Mutations in a minibinder against ribosomal protein bS6

The target was small ribosomal subunit protein bS6 from Bacillota.

Target sequence: MKKYEVLYILANNLDEAAKEAQIAKYEAIVTNAGGEVTTTKWGVKKLAYPINFKSEGYYVLTEFTANADLPLEIERQMRIAKDEVLRFMIVAKD

Starting binder sequence: GEKEREEAKAKAAEYMQKWDEADEQYEEAREGADSAEQLKEILRLLAELEKYAPLYMKEAKFLANQ

The two are predicted to dock like this:
């Protein structure tokens, strides 16, 4: 398994339960595939520029271990969740 | 310092914008792709996404650790 990290930005208008549900969803994708996961909630931050007329987003960093197919599945799920996930970026760690 | 933080903010904005431009074009190209030339464009756009994601991530981590 390789190490990855995903930084993703949740729409800040989501309530706390909805934010936690999104985080839990992506953690479960990793743990169900047998990977390890660690999530750090960076919290509300100003966006580098407005996204969908929003100036803030809720930043989450999730570090995980996985086989190469899993980052693709996480990306697919985040692209489906476009009302909840404003942006996401996955990077392989060396 | 404040100078380093302002530079990181400027870089983060640039890298996220570059990533967003590539992503928007990729999503449009992927939906309509049915030729070798369109597939070649998709591969170019994927390379752009792969380039700017780690660049943005580096600046975002620096800013988060303030």

All structures here were modeled, so every effect on binding is a prediction and not a measurement.

The first variant, D20E/E27R, changed two acidic residues on the binder's first helix. Asp20 had hydrogen-bonded to target Tyr49 and formed a salt bridge with target Arg87, while Glu27 paired with target Arg79. The variant was predicted to bind more loosely, and the starting design remained the template. No reliable pose emerged. Placing an arginine opposite Arg79 may have caused repulsion, though the longer acid at position 20 could also have contributed.

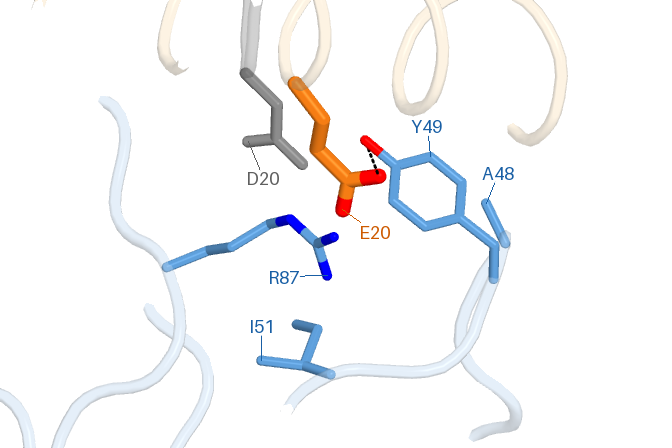
D20E is shown with the old side chain in gray, the new one in orange, and target Tyr49, Ile51 and Arg87 in blue. In every panel, a dashed line is a polar contact in that particular model; the description keeps to bonds found in a majority of the models.

Q17R/E50Q replaced binder Gln17, which only grazed target Tyr49, and binder Glu50, which had no lasting contact. The pair was beneficial for predicted binding and became the template. Arg17 still just brushed Tyr49 and Gln50 stayed out of contact, so the contacts did not explain the gain.

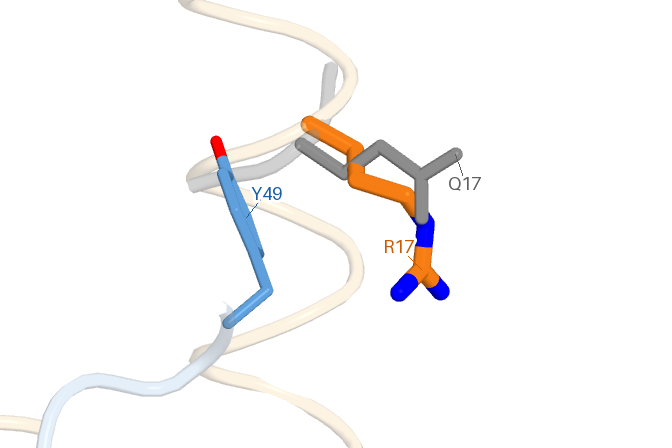
Q17R is shown beside target Tyr49.

D23F/A64I removed the salt bridge from binder Asp23 to target Arg79 and enlarged Ala64, which rested on target Trp42 from the binder's second helix. In the models it performed worse than the template. Phe23 lay against target Phe88, and Ile64 reached Trp42 and target Lys45. Binder Tyr56 gained a hydrogen bond to target Tyr59, but binder Ala60 left Trp42. The added nonpolar contact apparently did not repay these losses.

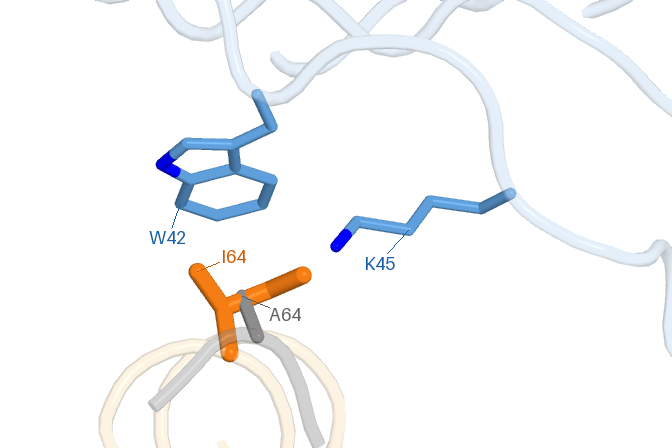
A64I is shown with target Trp42 and Lys45.

M16D/R17E/A64E put acids at three binder positions. Met16 had lain against target Tyr49 and Met89, with a backbone hydrogen bond to Tyr49; Arg17 had skimmed Tyr49, and Ala64 had touched Trp42. The variant was predicted to bind far less tightly than the template, and it could not be placed with confidence. Carboxylates are costly to strip of water, which probably made them poor partners for these largely nonpolar surfaces.

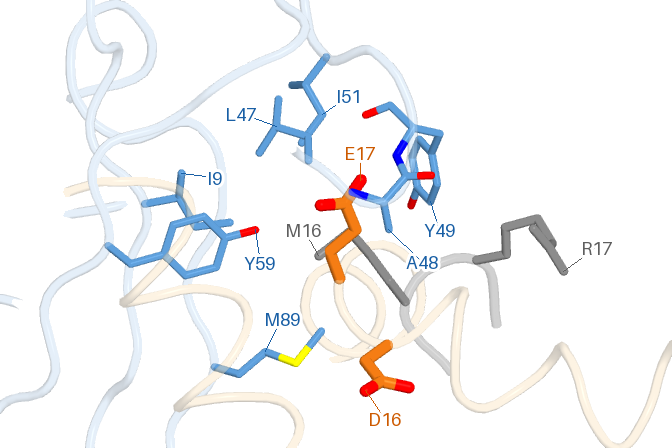
M16D and R17E are laid onto the earlier design's pose, near target Ile9, Tyr49 and Met89.

R17Q/E27K/A60G reverted binder position 17 near Tyr49, reversed the charge that paired with target Arg79, and removed the methyl group that Ala60 laid on target Trp42. With these mutations, modeled binding was much looser and the pose was uncertain. Lys27 could have repelled Arg79 and glycine could have weakened the second helix, but the effects were not separable.

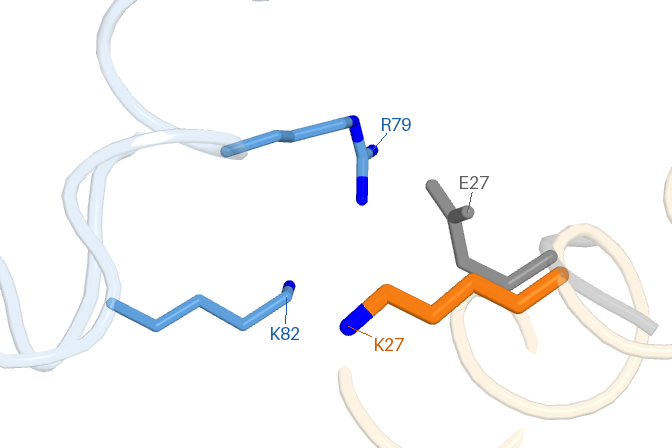
E27K is laid onto the earlier design's pose, with target Arg79 and Lys82.

Y56W/A64V enlarged binder Tyr56, which sat on target Leu7 and Met89, and Ala64, beside target Trp42. The combination was strongly detrimental in the predictions. Trp56 touched Leu7, Tyr59 and Met89, and Val64 touched Trp42 and Lys45, but binder Ala60 again lost Trp42. The extra bulk may have lifted the helix off the target's sheet.

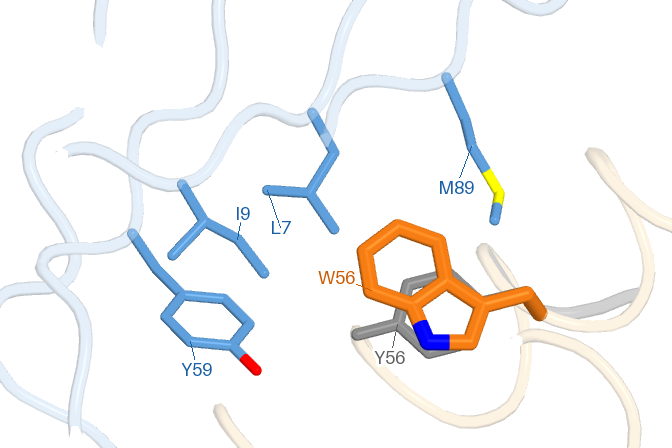
Y56W is shown with target Leu7, Ile9, Tyr59 and Met89.

M16V/M57E replaced two binder methionines: Met16, against target Tyr49 and Met89, and Met57, against target Glu5, Leu7 and Val91. Its computed binding was far worse than the template's, with no dependable pose. Glu57 would have brought a negative charge onto a nonpolar patch next to Glu5, and the short Val16 may have underfilled its site.

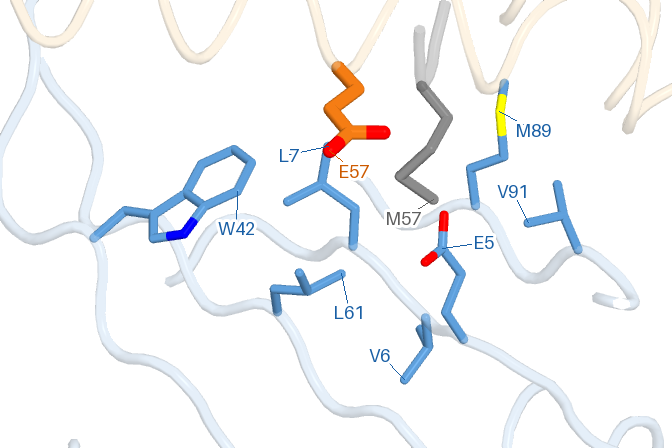
M57E is shown among target Glu5, Leu7, Met89 and Val91.

M57I/A64V put branched nonpolar side chains in place of binder Met57, over target Glu5, Leu7 and Val91, and Ala64, on Trp42. This variant was predicted to bind more tightly, and it became the template. Ile57 exchanged the Glu5 contact for Met89 while keeping Leu7 and Val91, plausibly a better match for its hydrocarbon side chain. Val64 stayed on Trp42 and binder Tyr56 hydrogen-bonded to target Tyr59, although binder Arg30 came close to the like-charged target Arg79. Since Val64 was tolerated here, Trp56 became the likelier cause of the Y56W/A64V loss.

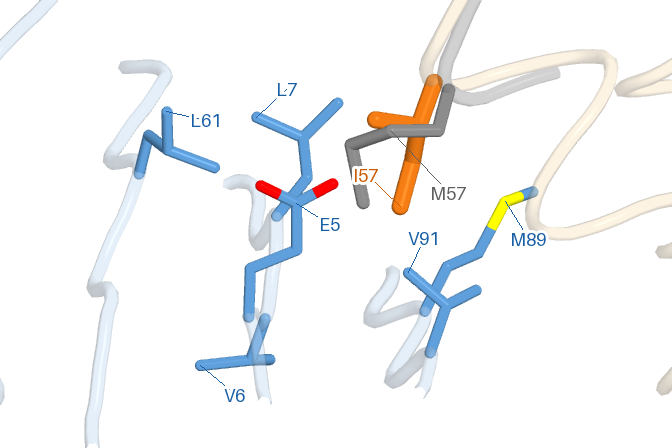
M57I is shown with target Glu5, Leu7, Met89 and Val91.

K61N changed a binder lysine that formed a salt bridge with target Glu5, leaned on Trp42 and lay near the positive target Lys93. The mutation was predicted to loosen binding. Asn61 kept only the Trp42 contact, suggesting that the salt bridge was worth more than relief from Lys93.

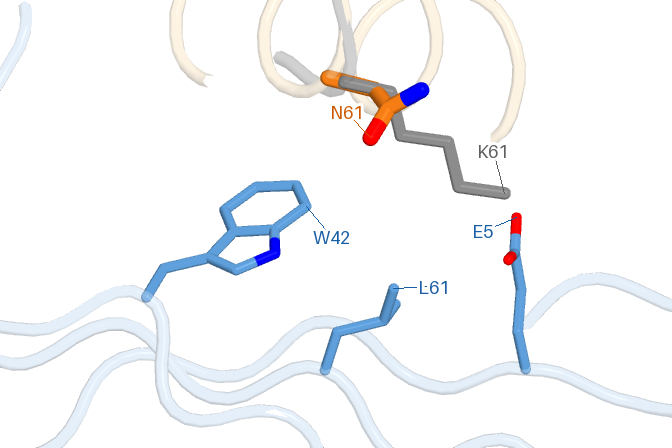
K61N is shown with target Glu5, Trp42 and Leu61.

M16F replaced binder Met16, which in this template touched target Tyr49 through both packing and a backbone hydrogen bond. The mutation was computed to be beneficial and was carried forward. Phe16 lacked the hydrogen bond but contacted target Ile9, Tyr49, Ile51 and Met89, and binder Asp20 now also rested on Tyr49. The ring probably filled a nonpolar hollow that methionine had occupied only partly.

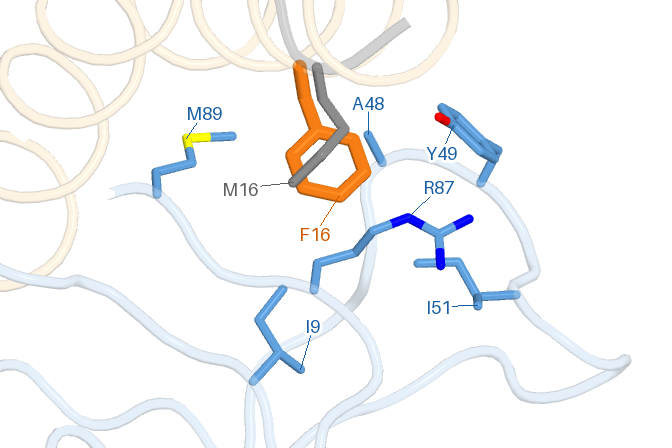
M16F is shown among target Ile9, Tyr49, Ile51 and Met89.

F16D/D20E/I57E placed acids at binder Phe16, in that hollow, and Ile57, on target Leu7, Met89 and Val91. It also lengthened Asp20, the partner of target Tyr49 and Arg87. The variant fared far worse than the template in the models and found no convincing pose. Charging both nonpolar anchors was the likely cause, leaving the effect of Glu20 unclear.

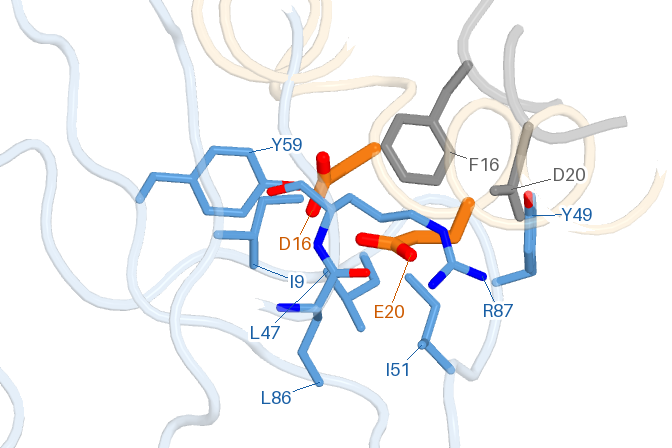
F16D and D20E are laid onto the earlier design's pose, near target Ile9, Tyr49, Ile51 and Arg87.

D20W/P54L replaced binder Asp20, with its polar bonds to target Tyr49 and Arg87, and Pro54, which touched target Val91. Predicted binding was much weaker than the template's. Trp20 lay on Ile51 and Arg87 without either polar bond, and Leu54 kept Val91. Binder Phe16 lost Ile51, and binder Glu27 no longer packed against Arg79, so the indole may have crowded its neighbors as well as removing a charge pair.

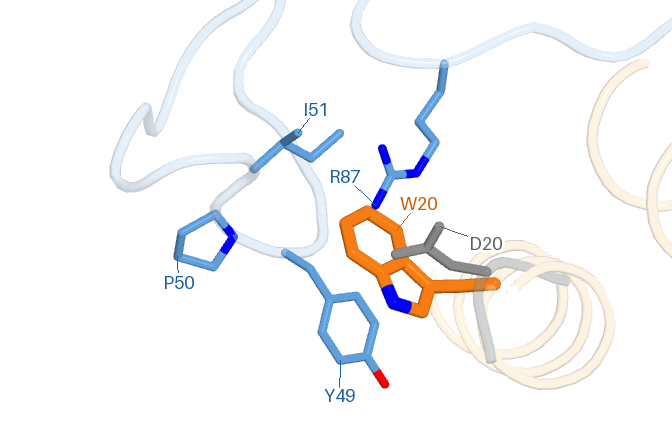
D20W is shown with target Tyr49, Pro50, Ile51 and Arg87.

D20L/I57K made the binder's partner for target Tyr49 and Arg87 nonpolar and put a charge on its contact with target Leu7, Met89 and Val91. Predicted binding became much looser, and no trustworthy pose remained. Either mismatch could have been responsible: leucine cannot pair with an arginine, and lysine is poorly suited to burial.

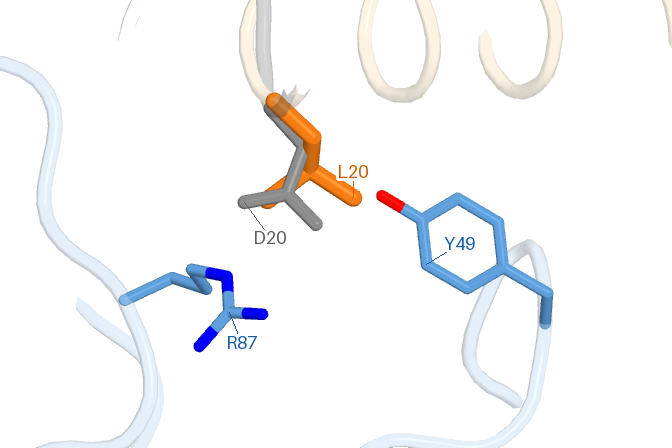
D20L is laid onto the earlier design's pose, with target Tyr49 and Arg87.

D20E/E27R/I57L revisited the binder acids facing target Tyr49, Arg87 and Arg79, and swapped Ile57, on Leu7, Met89 and Val91, for its isomer. The set was strongly detrimental to modeled binding. Glu20 kept the Arg87 salt bridge but lost Tyr49, Arg27 made no stable contact, and Leu57 traded Met89 for Glu5. Charge alone seemed insufficient at position 20, though all three mutations may have shared in the loss.

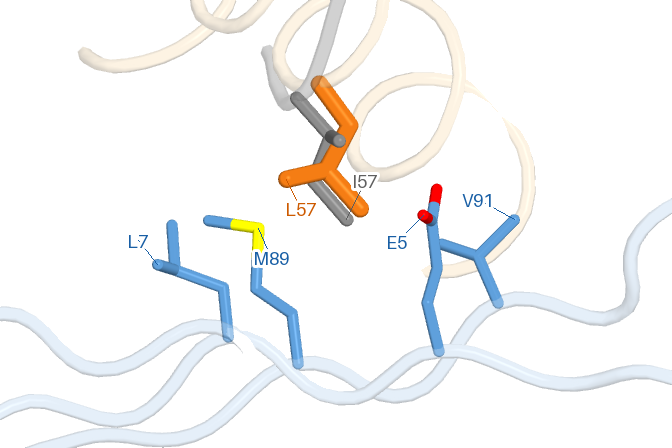
I57L is shown with target Glu5, Leu7, Met89 and Val91.

A53G removed the methyl group that binder Ala53 set against target Met89. The variant was predicted to perform far worse than the template. Gly53 only grazed Met89 and Val91, and a new contact between binder Phe16 and target Arg87 did not compensate. Glycine probably left a gap and made the helix less stable.

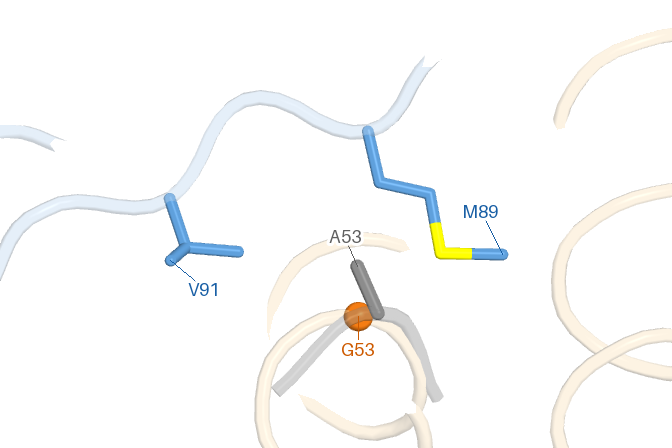
A53G is shown with target Met89 and Val91.

F16M/D20Q returned methionine to the binder position among target Ile9, Tyr49, Ile51 and Met89, and neutralized the acid bonded to Tyr49 and Arg87. It was expected to bind less tightly than the template. Met16 touched only Met89. Gln20 lay against Tyr49 and hydrogen-bonded to Arg87, but the salt bridge and the hydrogen bond to Tyr49 were gone. Reversing the earlier M16F gain probably accounted for at least part of the decline.

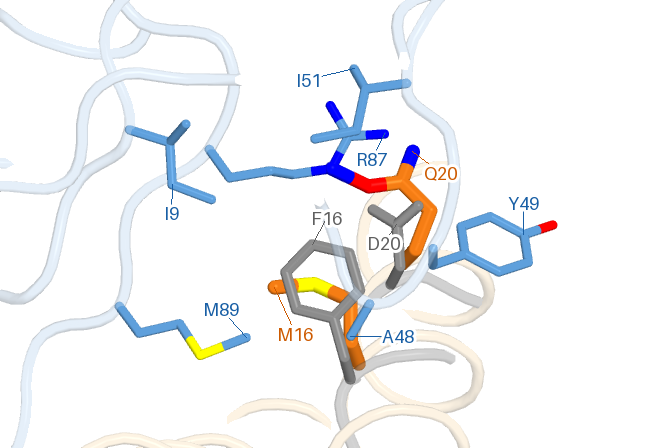
F16M and D20Q are shown with target Ile9, Tyr49, Ile51, Arg87 and Met89.

E27D/R30N/A53S shortened the binder acid paired with target Arg79, removed the positive Arg30 nearby, and added a hydroxyl to Ala53 on target Met89. With these mutations, the binder was expected to hold much more loosely. Asp27 formed salt bridges with target Arg79 and Lys82, Asn30 lost touch with the target, and Ser53 stayed on Met89. Binder Tyr26 also met Arg79, and Phe16 met Arg87. The contacts did not explain so large a loss, although a hydroxyl in a tight nonpolar site was one suspect.

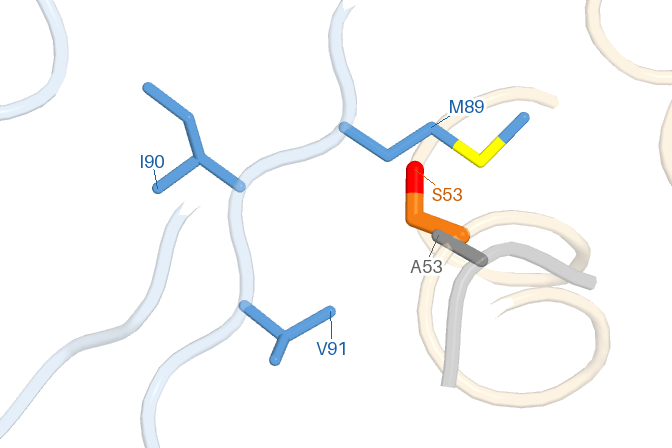
A53S is shown with target Met89, Ile90 and Val91.

E14F/L39K/A60M changed binder Glu14 and Leu39, neither in steady contact with the target, and Ala60, on target Trp42. The combination was beneficial for predicted binding and became the template. Met60 reached both Trp42 and target Tyr59, and binder Phe16 added Arg87, while Phe14 and Lys39 stayed off the interface. A flexible methionine filling space between the aromatic rings was the most direct explanation, but it was not tested alone.

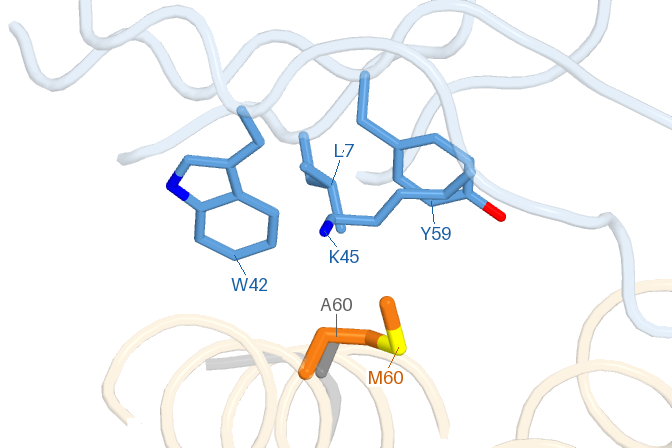
A60M is shown with target Leu7, Trp42, Lys45 and Tyr59.

Y56I replaced the binder tyrosine that covered target Leu7 and Met89 and hydrogen-bonded to Tyr59. In the models it performed far worse than the template. Ile56 kept only Met89. Binder Phe16 lost target Ala48 and Ile51, and binder Trp19 lost Phe88, despite new contacts from Tyr26 to target Arg79 and Glu27 to target Lys82. Tyrosine's shape and hydroxyl seemed to help seat both helices, which would also fit the earlier result with tryptophan.

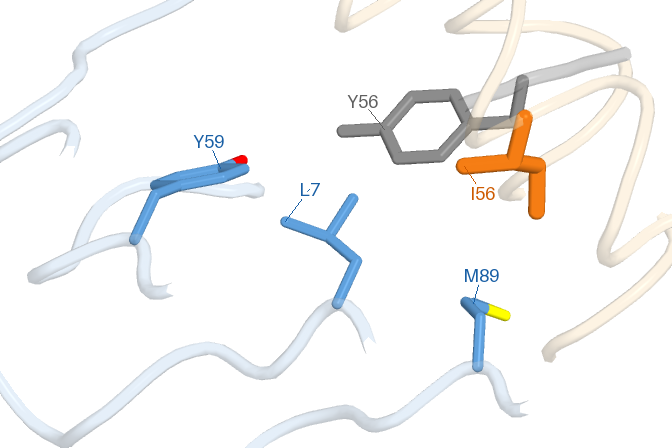
Y56I is shown with target Leu7, Tyr59 and Met89.

The best design was therefore the E14F/L39K/A60M variant, which differed from the start by E14F/M16F/Q17R/L39K/E50Q/M57I/A60M/A64V. It was predicted to bind far better than the starting binder, with a confidently modeled interface.

Final binder sequence: GEKEREEAKAKAAFYFRKWDEADEQYEEAREGADSAEQKKEILRLLAELQKYAPLYIKEMKFLVNQ

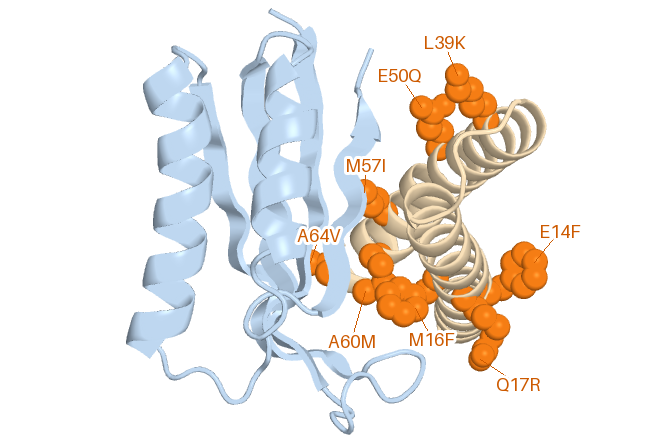
The final complex is shown with the target in pale blue, the binder in pale orange, and side chains that differ from the start as orange spheres.

The predictions favored a closely fitted nonpolar center over target Leu7, Met89 and Val91, supplied by binder Ala53, Tyr56 and Ile57, with Tyr56 also hydrogen-bonding to target Tyr59. They favored phenylalanine at binder position 16, among target Ile9, Tyr49, Ile51 and Met89. Single mutations supported Phe16, Ala53 and Tyr56, whereas Ile57, and the Met60 and Val64 that covered target Trp42, gained only in combinations. Binder Trp19, on target Phe88 and Met89, was never varied.

Around that center, the models favored complementary charges: binder Asp20 for target Arg87 and Tyr49, Asp23 and Glu27 for target Arg79, and Lys61 for target Glu5. Only Lys61 was tested in isolation, but every variant that replaced one of these residues lost ground. The predictions argued against charges at binder positions 16 and 57, positive residues at 27, glycine or serine at 53, and larger or smaller substitutes for Tyr56. They also argued against trading a salt bridge for nonpolar bulk, even where the larger side chain made new contacts.